# Redesigning a nanobody against a Bacteroidales acetyltransferase

The target, an acetyltransferase from Bacteroidales: MSYRYLALNNRYKKTKNQIGTNTTIVNSEIGLSVFISSGCSIVNTVIQNHSYLNRGTTINYASIGAYCSIGSDVLIGVRKHPTDMISTHPAFYANNKAFETYADRMYCDELPNIEIGNDVWIGSKSTVLGNIRIGDGAVVAYGSVVTKDVPPYAIVGGVPARIIKYRFDKEIIDRLLEIKWWELSDDFFKKYFRLMHDPYEFIHFYLENQVLIEQFRQKADE

The starting nanobody, numbered sequentially like the target: QVQLVESGGGLVQAGDSLRLSCAASGRTSSIYGMAWFRQAPGKEREFVAAINWIFGTTYYADSVRGRFTISKDNAKNTVNLRMNSLKSEDTAIYYCAARGLPLARGTLSASKFDYWGQGTQVTVSS

The predicted pose of the binder on its target:
């Protein structure tokens, strides 16, 4: 039913999750070390480890990767209406509404489906429309409306959002996507978090210490 | 409700290839991801591969990476598992599963899947 209770008392000790007041979590799964501030609404959503959401944020039908920073008053997962039918009103194409409709079944897919990668920063007051992928390491500037997929490590902004630049040169981006540092355990970062300050230093360390680093990698099915 | 029906199992020799298929019917609009699990005699059901139903993002257990390929055909509401270079340790009942929440790396355990097929036997002789 709701994952709201995952952050209570004894569950905090096991999960390290924190859930703010007046936050509603429905049919959703919350990972470990997740912070969700007050006044949020999380529905049909999965949030992975170490991600945080600030005050007043609404998320629908999304997967949120690890280590994401999501600002205040962000709206992720806006339902779409078909614009190529005579009417945009669900009376004619949907049978899943709280109000009566003419439709005997669904005639279009209106549900948003959003895939937000790992290490994504979404600035406050941004909106992400349905059926959008935001790649690992991407940045959505404050107050943006994302209407198209965002490539990994791209910085986008505006209404509608456009690519402003990339965080790194292509070679560094390709290497970080190969390494997938967000899959490394907490124990790795307890020892080596300072490597995260400089991509050249981190990549050099990875190339020289692959056997060691792979000992810290968490498996996909665990 | 969603119903899943597996097909394509059988007896093959080590090194052979096999293709499993899973057909989904019913309220398929509620499916966010589909997966294959397997269970060998005396073992727990283990994750094999998964695919995001909309975007096609794939996930693989380490034991099958590089040998198995999961794919989808949205027009037919099917998910396929192509199994190459089969080994005797791949012998198991293979189950199709579907999940009513978005897939993510931490959601690939059997307890996270809502709908299950009846399974199809794959036997790899040495």
């Amino acid at each position: 039913m709701s994952y709201r209770y995952l952050a209570l008392n004894n569950r905090y000790k096991k999960t390290k999750n924190q859930i703010g007041t007046n936050t509603t979590i429905v049919n959703s799964e919350i990972g470990l070390s997740v912070f969700i501030s007050s006044g949020c609404s999380i529905v049909n959503t999965v949030i992975q480890n170490h991600s945080y959401l600030n005050r007043g944020t609404t998320i629908n039908y999304a997967s949120i990767g690890a280590y994401c920073s999501i600002g205040s008053d962000v709206l992720i997962g806006v339902r779409k209406h078909p614009t190529d039918m005579i009417s945009t009103h669900p009376a004619f194409y949907a049978n899943n509404k709280a109000f009566e409709t003419y439709a005997d079944r669904m005639y279009c897919d209106e549900l948003p489906n959003i895939e937000i990668g790992n290490d994504v920063w979404i600035g406050s007051k941004s909106t992400v429309l349905g059926n959008i992928r935001i790649g690992d390491g991407a940045v959505v500037a404050y107050g943006s409306v994302v209407t198209k997929d965002v490539p990994p490590y791209a910085i986008v902004g505006g209404v509608p959002a456009r690519i402003i630049k990339y965080r790194f040169d292509k070679e560094i981006i390709d290497r970080l996507l190969e390494i997938k540092w967000w899959e490394l355990s907490d124990d790795f970062f307890k020892k080596y978090f300072r490597l995260m300050h400089d991509p050249y230093e981190f990549i050099h360390f990875y190339l020289e210490n692959q056997v060691l680093i792979e000992q810290f990698r968490q498996k996909a099915d665990e | 409700q969603v119903q899943l029906v597996e097909s394509g199992g059988g007896l093959v020799q080590a090194g052979d290839s096999l293709r499993l298929s899973c057909a989904a019917s019913g309220r398929t609009s509620s499916i966010y991801g589909m997966a294959w699990f397997r269970q060998a005699p005396g073992k727990e059901r283990e994750f094999v591969a998964a695919i995001n139903w909309i975007f096609g993002t794939t996930y693989y257990a380490d034991s099958v990476r590089g040998r198995f390929t999961i794919s989808k055909d949205n027009a037919k509401n099917t998910v396929n598992l192509r199994m190459n270079s089969l080994k005797s340790e791949d012998t198991a009942i293979y189950y199709c599963a579907a999940r009513g929440l978005p897939l993510a790396r931490g959601t690939l355990s059997a307890s996270k899947f809502d709908y299950w097929g009846q399974g199809t036997q794959v036997t790899v002789s040495s």

All structures and binding effects described here were computed, and none was measured.

1. Once F55D, R99Y and R105L were introduced, the predicted interaction with the target weakened sharply. The candidate had no reliable pose. In the starting design, Phe55 in CDR2 had rested against a target patch spanning Asn113 to Glu115 and Asn131 to Arg133. In CDR3, Arg99 and Arg105 had formed salt bridges with the target's Glu29 and Glu183. Removing both positive charges while putting an acid near Glu115 probably made a poor electrostatic match.

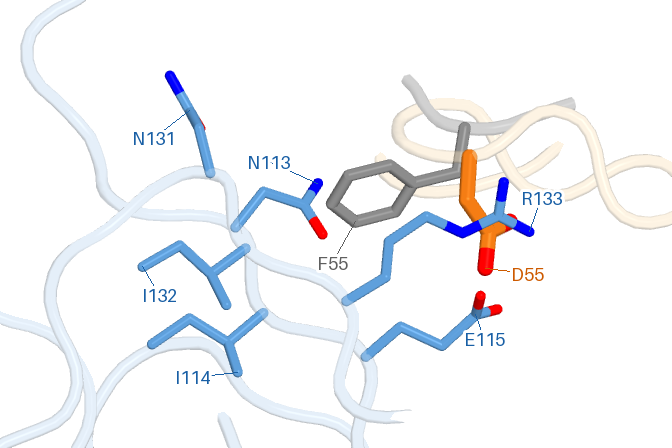
F55D overlaid on the earlier pose near target Asn113, Glu115 and Arg133, with the old side chain gray, the new one orange and target residues blue. These views use one predicted model apiece and draw its polar contacts as dashes; the text follows the consensus of the predictions, so the two can differ.

2. Within the binder, the I54L, L101M and K112I changes decreased its predicted affinity. Leu54 in CDR2 added a contact with the target's Asn131, and Met101 in CDR3 traded Glu29 for Thr45. Ile112, lacking lysine's charge, gave up a salt bridge to Glu29. The pose also shifted, costing the binder's Phe47, Ala104 and Arg105 some packing, so the damage may have been spread across the interface.

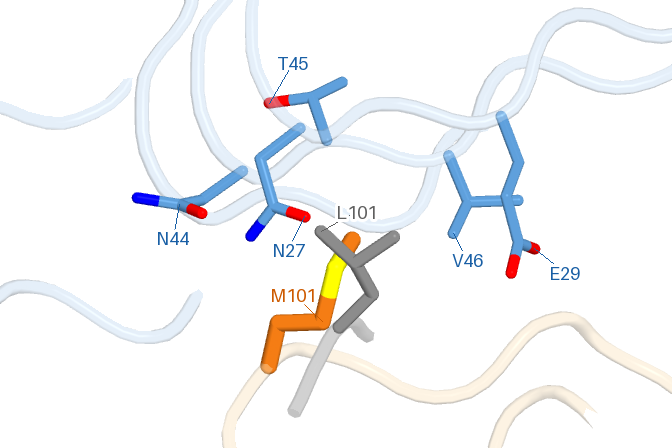
L101M with target Asn27, Glu29, Asn44 and Thr45.

3. By the model's reckoning, the R105N variant was a weaker binder than the working design. Arg105 had lain along the target's Ala220, paired with Glu183 on a helix and hydrogen-bonded to the backbone of Gln218. Asn105 made only a backbone hydrogen bond to Gln48, and the framework residue Phe47 lost touch with the target's Asp221. This lone substitution suggested that the site rewards arginine's reach and charge.

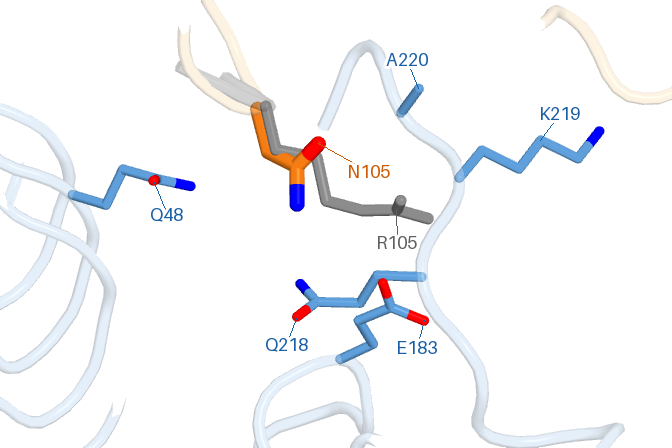
R105N with target Gln48, Glu183, Gln218 and Ala220.

4. F55E, P102I and L103H yielded a binder expected to grip the target far less firmly than the working design. No dependable pose emerged. Glutamate replaced the aromatic ring beside the target's Glu115, where like charges could repel. Isoleucine replaced a CDR3 proline that had sat against Val46, Ala62 and Ser63, while Leu103 had only grazed Ser63. The three effects could not be separated.

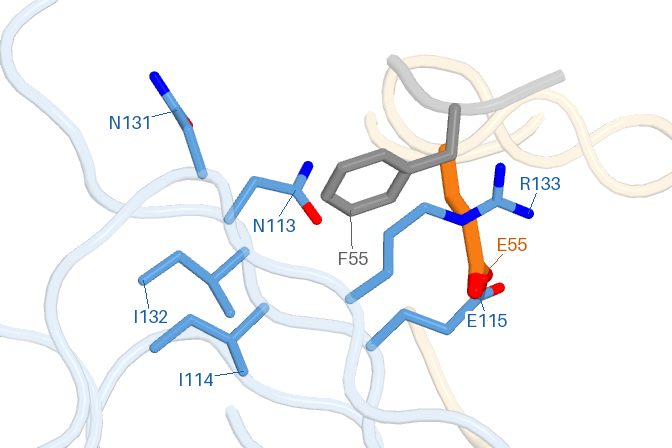
F55E overlaid on the earlier pose, with target Asn113, Glu115, Asn131 and Arg133.

5. After Y32D, L103S and L108F, predicted binding was greatly reduced. Tyr32 in CDR1 had leaned on the target's Tyr61 and Asn113, and Leu108 in CDR3 on Ala220, while Leu103 had contributed little contact. Aspartate may have been a poor partner for that surface, or phenylalanine too bulky beside Ala220, but the model could not place the candidate well enough to tell.

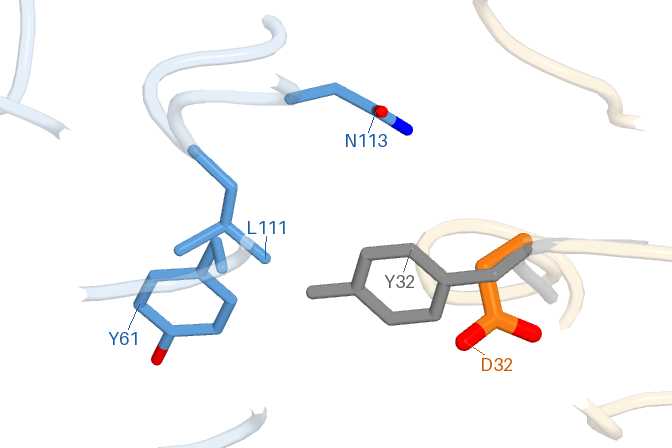
Y32D overlaid on the earlier pose, with target Tyr61, Leu111 and Asn113.

6. With F55Y, L101T and K112H in place, the modelled interaction weakened. Tyr55 hydrogen-bonded to the backbone of the target's Ile132, but no longer lay against Asn113, Ile114 or Asn131. The shorter Thr101 reached only Asn44, and His112 held Glu29 through a hydrogen bond instead of a salt bridge. New polar contacts elsewhere, including a salt bridge from binder Asp62 to target Lys219, apparently did not compensate. Binder Arg99 also came close to the similarly charged Arg4 of the target.

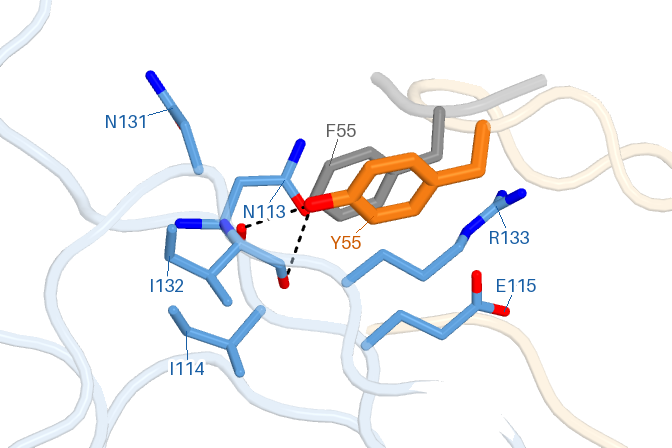
F55Y with target Asn113, Glu115, Ile132 and Arg133.

7. The T57V, L101I and A104F changes greatly decreased the binder's predicted affinity. Its position on the target became uncertain. Thr57 in CDR2 had hydrogen-bonded to the target's Glu115 and Arg133, which valine's similarly shaped side chain cannot do without a hydroxyl. Isoleucine altered the branching where Leu101 had met Asn27, Glu29 and Asn44, and phenylalanine added a ring where little Ala104 had touched Gln48. Any of these could have contributed.

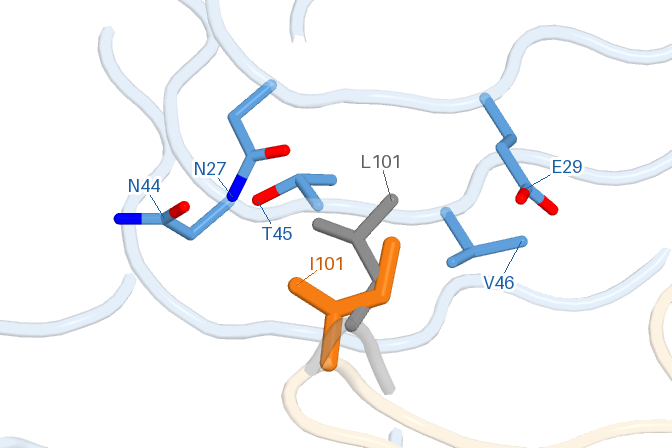
L101I with target Asn27, Glu29, Asn44 and Val46.

8. The model judged the S30G, G33A and N52S variant a stronger binder than the working design. Positions 30 and 33 in CDR1 made no lasting target contact before or after. In CDR2, Asn52 had only brushed the target's Asn113 and Glu115, whereas Ser52 hydrogen-bonded to Glu115. A small hydroxyl suited to that carboxylate was a plausible explanation, though the CDR1 substitutions may have helped through loop shape. All three were carried forward.

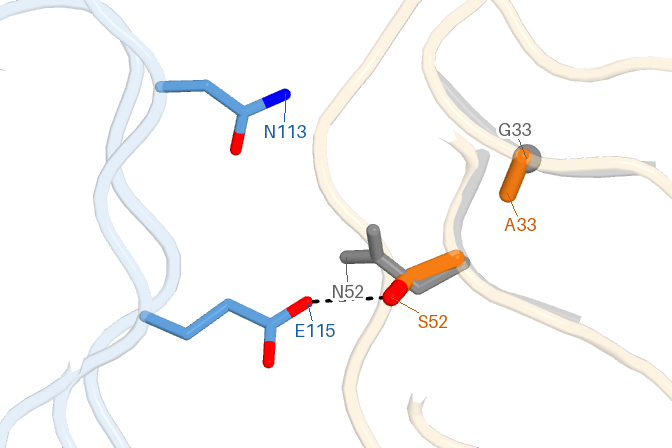
N52S and G33A with target Asn113 and Glu115.

9. Y32V, I54K and P102M produced a binder predicted to hold the target more firmly than the working design. Lys54 kept isoleucine's contact with the target's Asn113, adding a salt bridge to Asp109 and a hydrogen bond to Asn131. The long, flexible Met102 retained Ala62 and Ser63 and extended to Asn113 and Glu115. These gains seemed to outweigh the smaller Val32 losing Tyr61 and the binder's Lys112 losing its salt bridge to Glu29. This candidate became the working design.

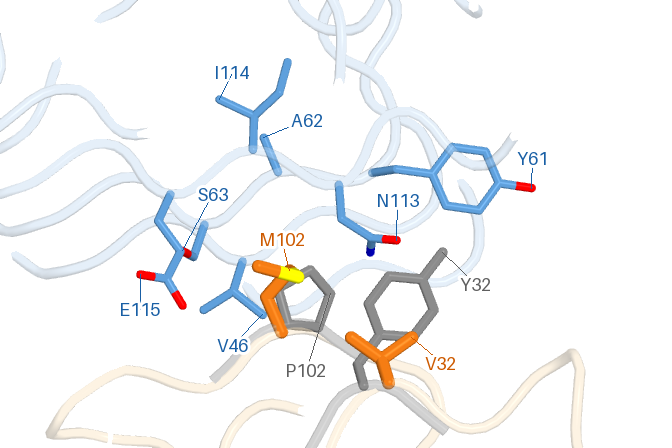
P102M and Y32V with target Tyr61, Ala62, Ser63, Asn113 and Glu115.

10. Following F55Y, L103K and R105Y, computed binding fell steeply. No trustworthy pose was found. Tyrosine at 105 could not supply arginine's salt bridge to the target's Glu183, a loss also seen in candidate 3. The added hydroxyl at 55 and the new charge at 103, near the target's Ser63, may have compounded the problem.

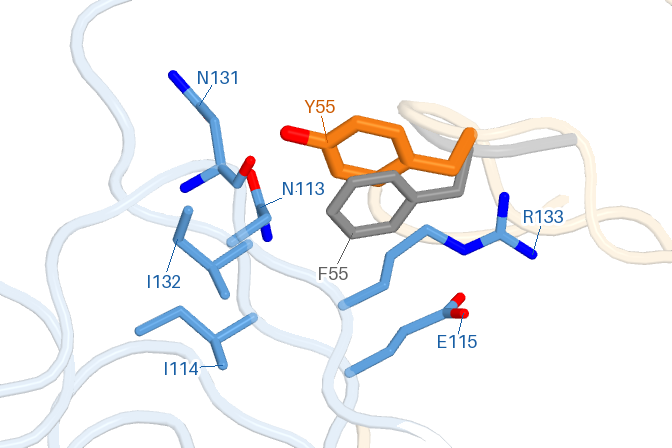
F55Y overlaid on the earlier pose, with target Asn113, Glu115, Asn131 and Arg133.

11. Once F55Y, L101N and L103V were introduced, the predicted interaction became much weaker. Again the pose was unresolved, although Arg105 was intact this time. Leu101 had been lying against the target's Glu29, Asn44 and Val46, and polar asparagine probably offered less to that surface. Position 103 had had little contact to lose. Tyr55 had now appeared in three unfavorable candidates, but never alone.

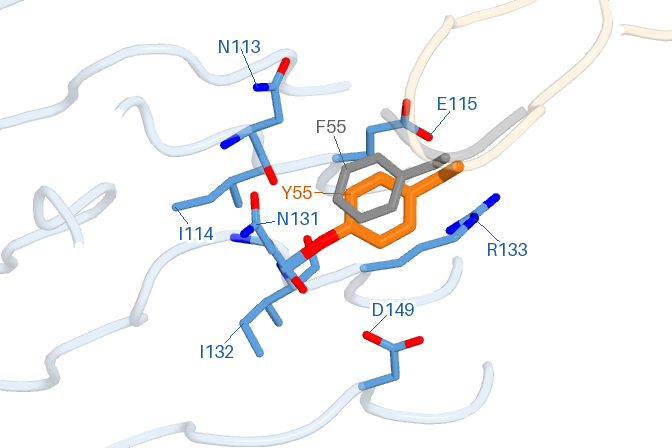
F55Y with target Asn113, Glu115, Arg133 and Asp149.

12. The A110E change left the binder's predicted affinity about the same. Neither alanine nor glutamate at this CDR3 position engaged the target consistently, so the added charge presumably had nothing there to attract or repel. The working design kept Ala110.

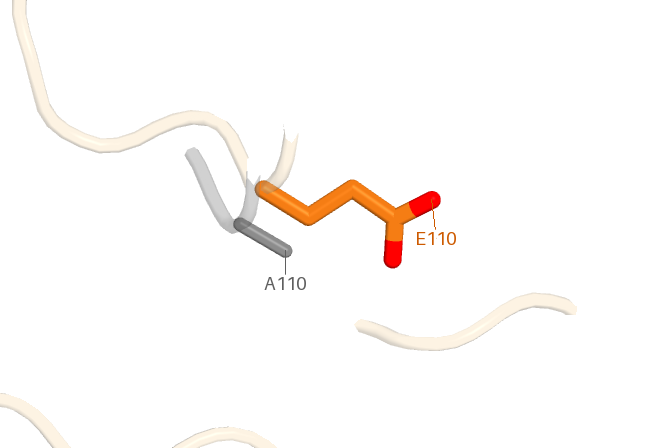
A110E, with no target residue near enough to be drawn.

13. By the model's estimate, the K54R, R99S and K112F variant was a far weaker binder than the working design. It could not be placed with confidence. Arginine preserved the charge at 54, near the target's Asp109, though with a bulkier tip. The other substitutions removed both positive side chains near the target's Glu29: Arg99, its salt-bridge partner, and Lys112, by now only a glancing neighbor. Leaving that acid unpaired was a plausible cause.

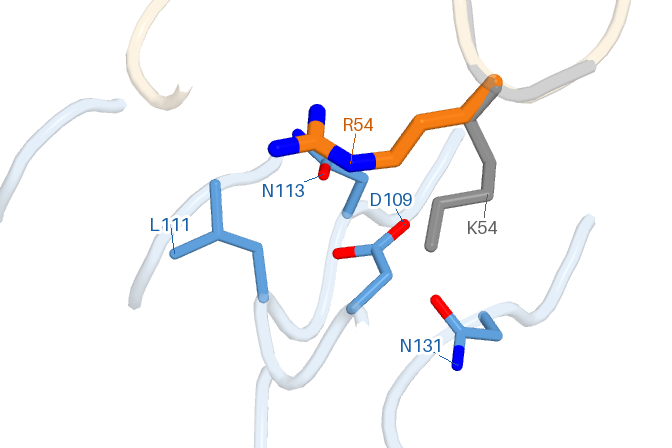
K54R overlaid on the earlier pose, with target Asp109, Asn113 and Asn131.

14. V32R gave a binder expected to grip the target more firmly than the working design. Val32 had scarcely reached the target's Asn113. Arg32 lay against Tyr61 and hydrogen-bonded to Asn113 and the backbone of Pro112, suggesting that a long side chain with a hydrogen-donating tip suited this spot. The binder's Leu103 also gained a backbone hydrogen bond to Ser63. Lys54 lost its salt bridge to Asp109 and hydrogen bond to Asn131, so neither seemed essential. V32R was carried forward.

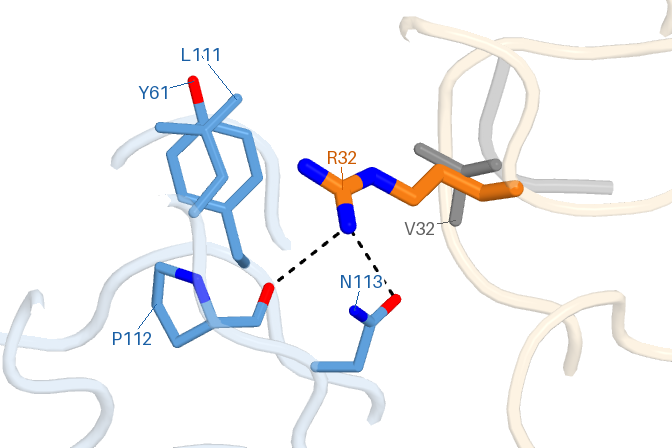
V32R with target Tyr61, Pro112 and Asn113.

15. After T57R, predicted binding was reduced. Arg57 formed a salt bridge with the target's Glu115, but gave up threonine's hydrogen bonds to Glu115 and Arg133. The binder also lost the hydrogen bonds from Ser52 to Glu115 and from Leu103 to Ser63, along with Phe55's contact with Ile132. A compact hydroxyl can serve both an acid and a base, whereas the large arginine apparently disturbed its neighbors.

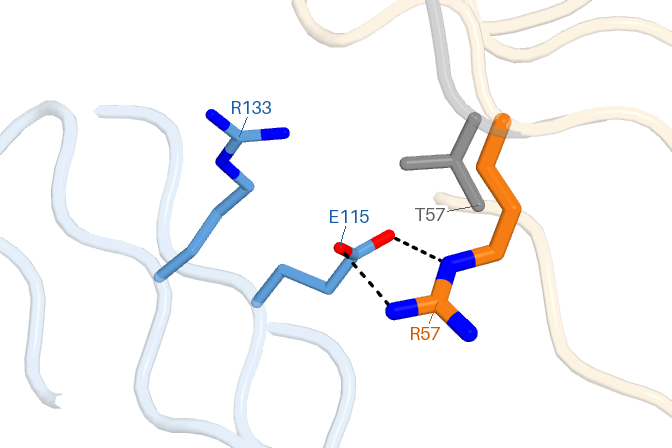
T57R with target Glu115 and Arg133.

16. With R99M, L101A and R105K introduced, the modelled interaction weakened greatly. Met99 and Ala101 had no consistent target contact, forfeiting the salt bridge to Glu29 and the packing around Asn44 and Val46. Lys105, though still positive, touched only Ala220 and missed Glu183 and Gln218, hinting that charge alone was insufficient there. Binder Arg32 and Met102 also lost contacts with Asn113, and scattered gains elsewhere did not appear to make up the difference.

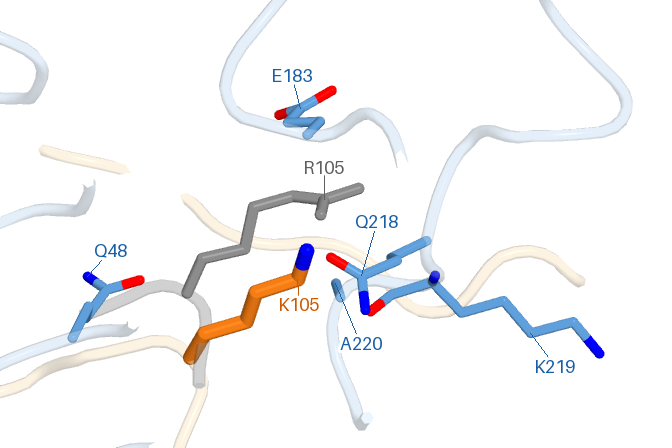
R105K with target Glu183, Gln218 and Ala220.

The best design overall was candidate 14, which differed from the start by S30G, Y32R, G33A, N52S, I54K and P102M. It was predicted to bind far better than the starting nanobody, with a confidently modelled interface.

Its sequence: QVQLVESGGGLVQAGDSLRLSCAASGRTSGIRAMAWFRQAPGKEREFVAAISWKFGTTYYADSVRGRFTISKDNAKNTVNLRMNSLKSEDTAIYYCAARGLMLARGTLSASKFDYWGQGTQVTVSS

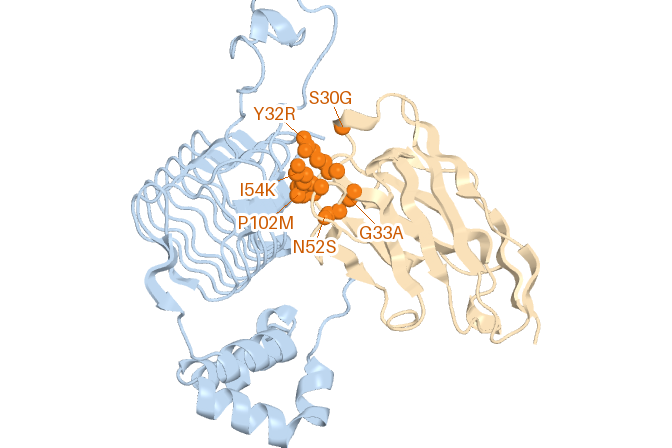
The final complex, with the target pale blue, the binder pale orange and the side chains that differ from the start as orange spheres.

So what did this target want? Around its Asn113, Glu115 and Arg133, the predictions favored small hydroxyls at binder positions 52 and 57, phenylalanine at 55, and long side chains at 54 and 102, here lysine and methionine. Beside target Tyr61 and Pro112, they favored arginine over valine at 32. Along CDR3, they favored Arg99 paired with target Glu29, Leu101 against Asn44 and Val46, and Arg105 reaching Glu183 and the Gln218 backbone. Single substitutions supported Arg32, Thr57 and Arg105 directly, while the other preferences were inferred from grouped changes.

The predictions argued against asparagine at 105 and arginine at 57, whose new salt bridge came at the cost of several hydrogen bonds. Less directly, they disfavored acids or tyrosine at 55, shorter or polar side chains at 101, and removal of the charge at 99. Overall, they favored keeping the CDR3 arginines and Phe55 while adding contacts around the target's Asn113 and Glu115.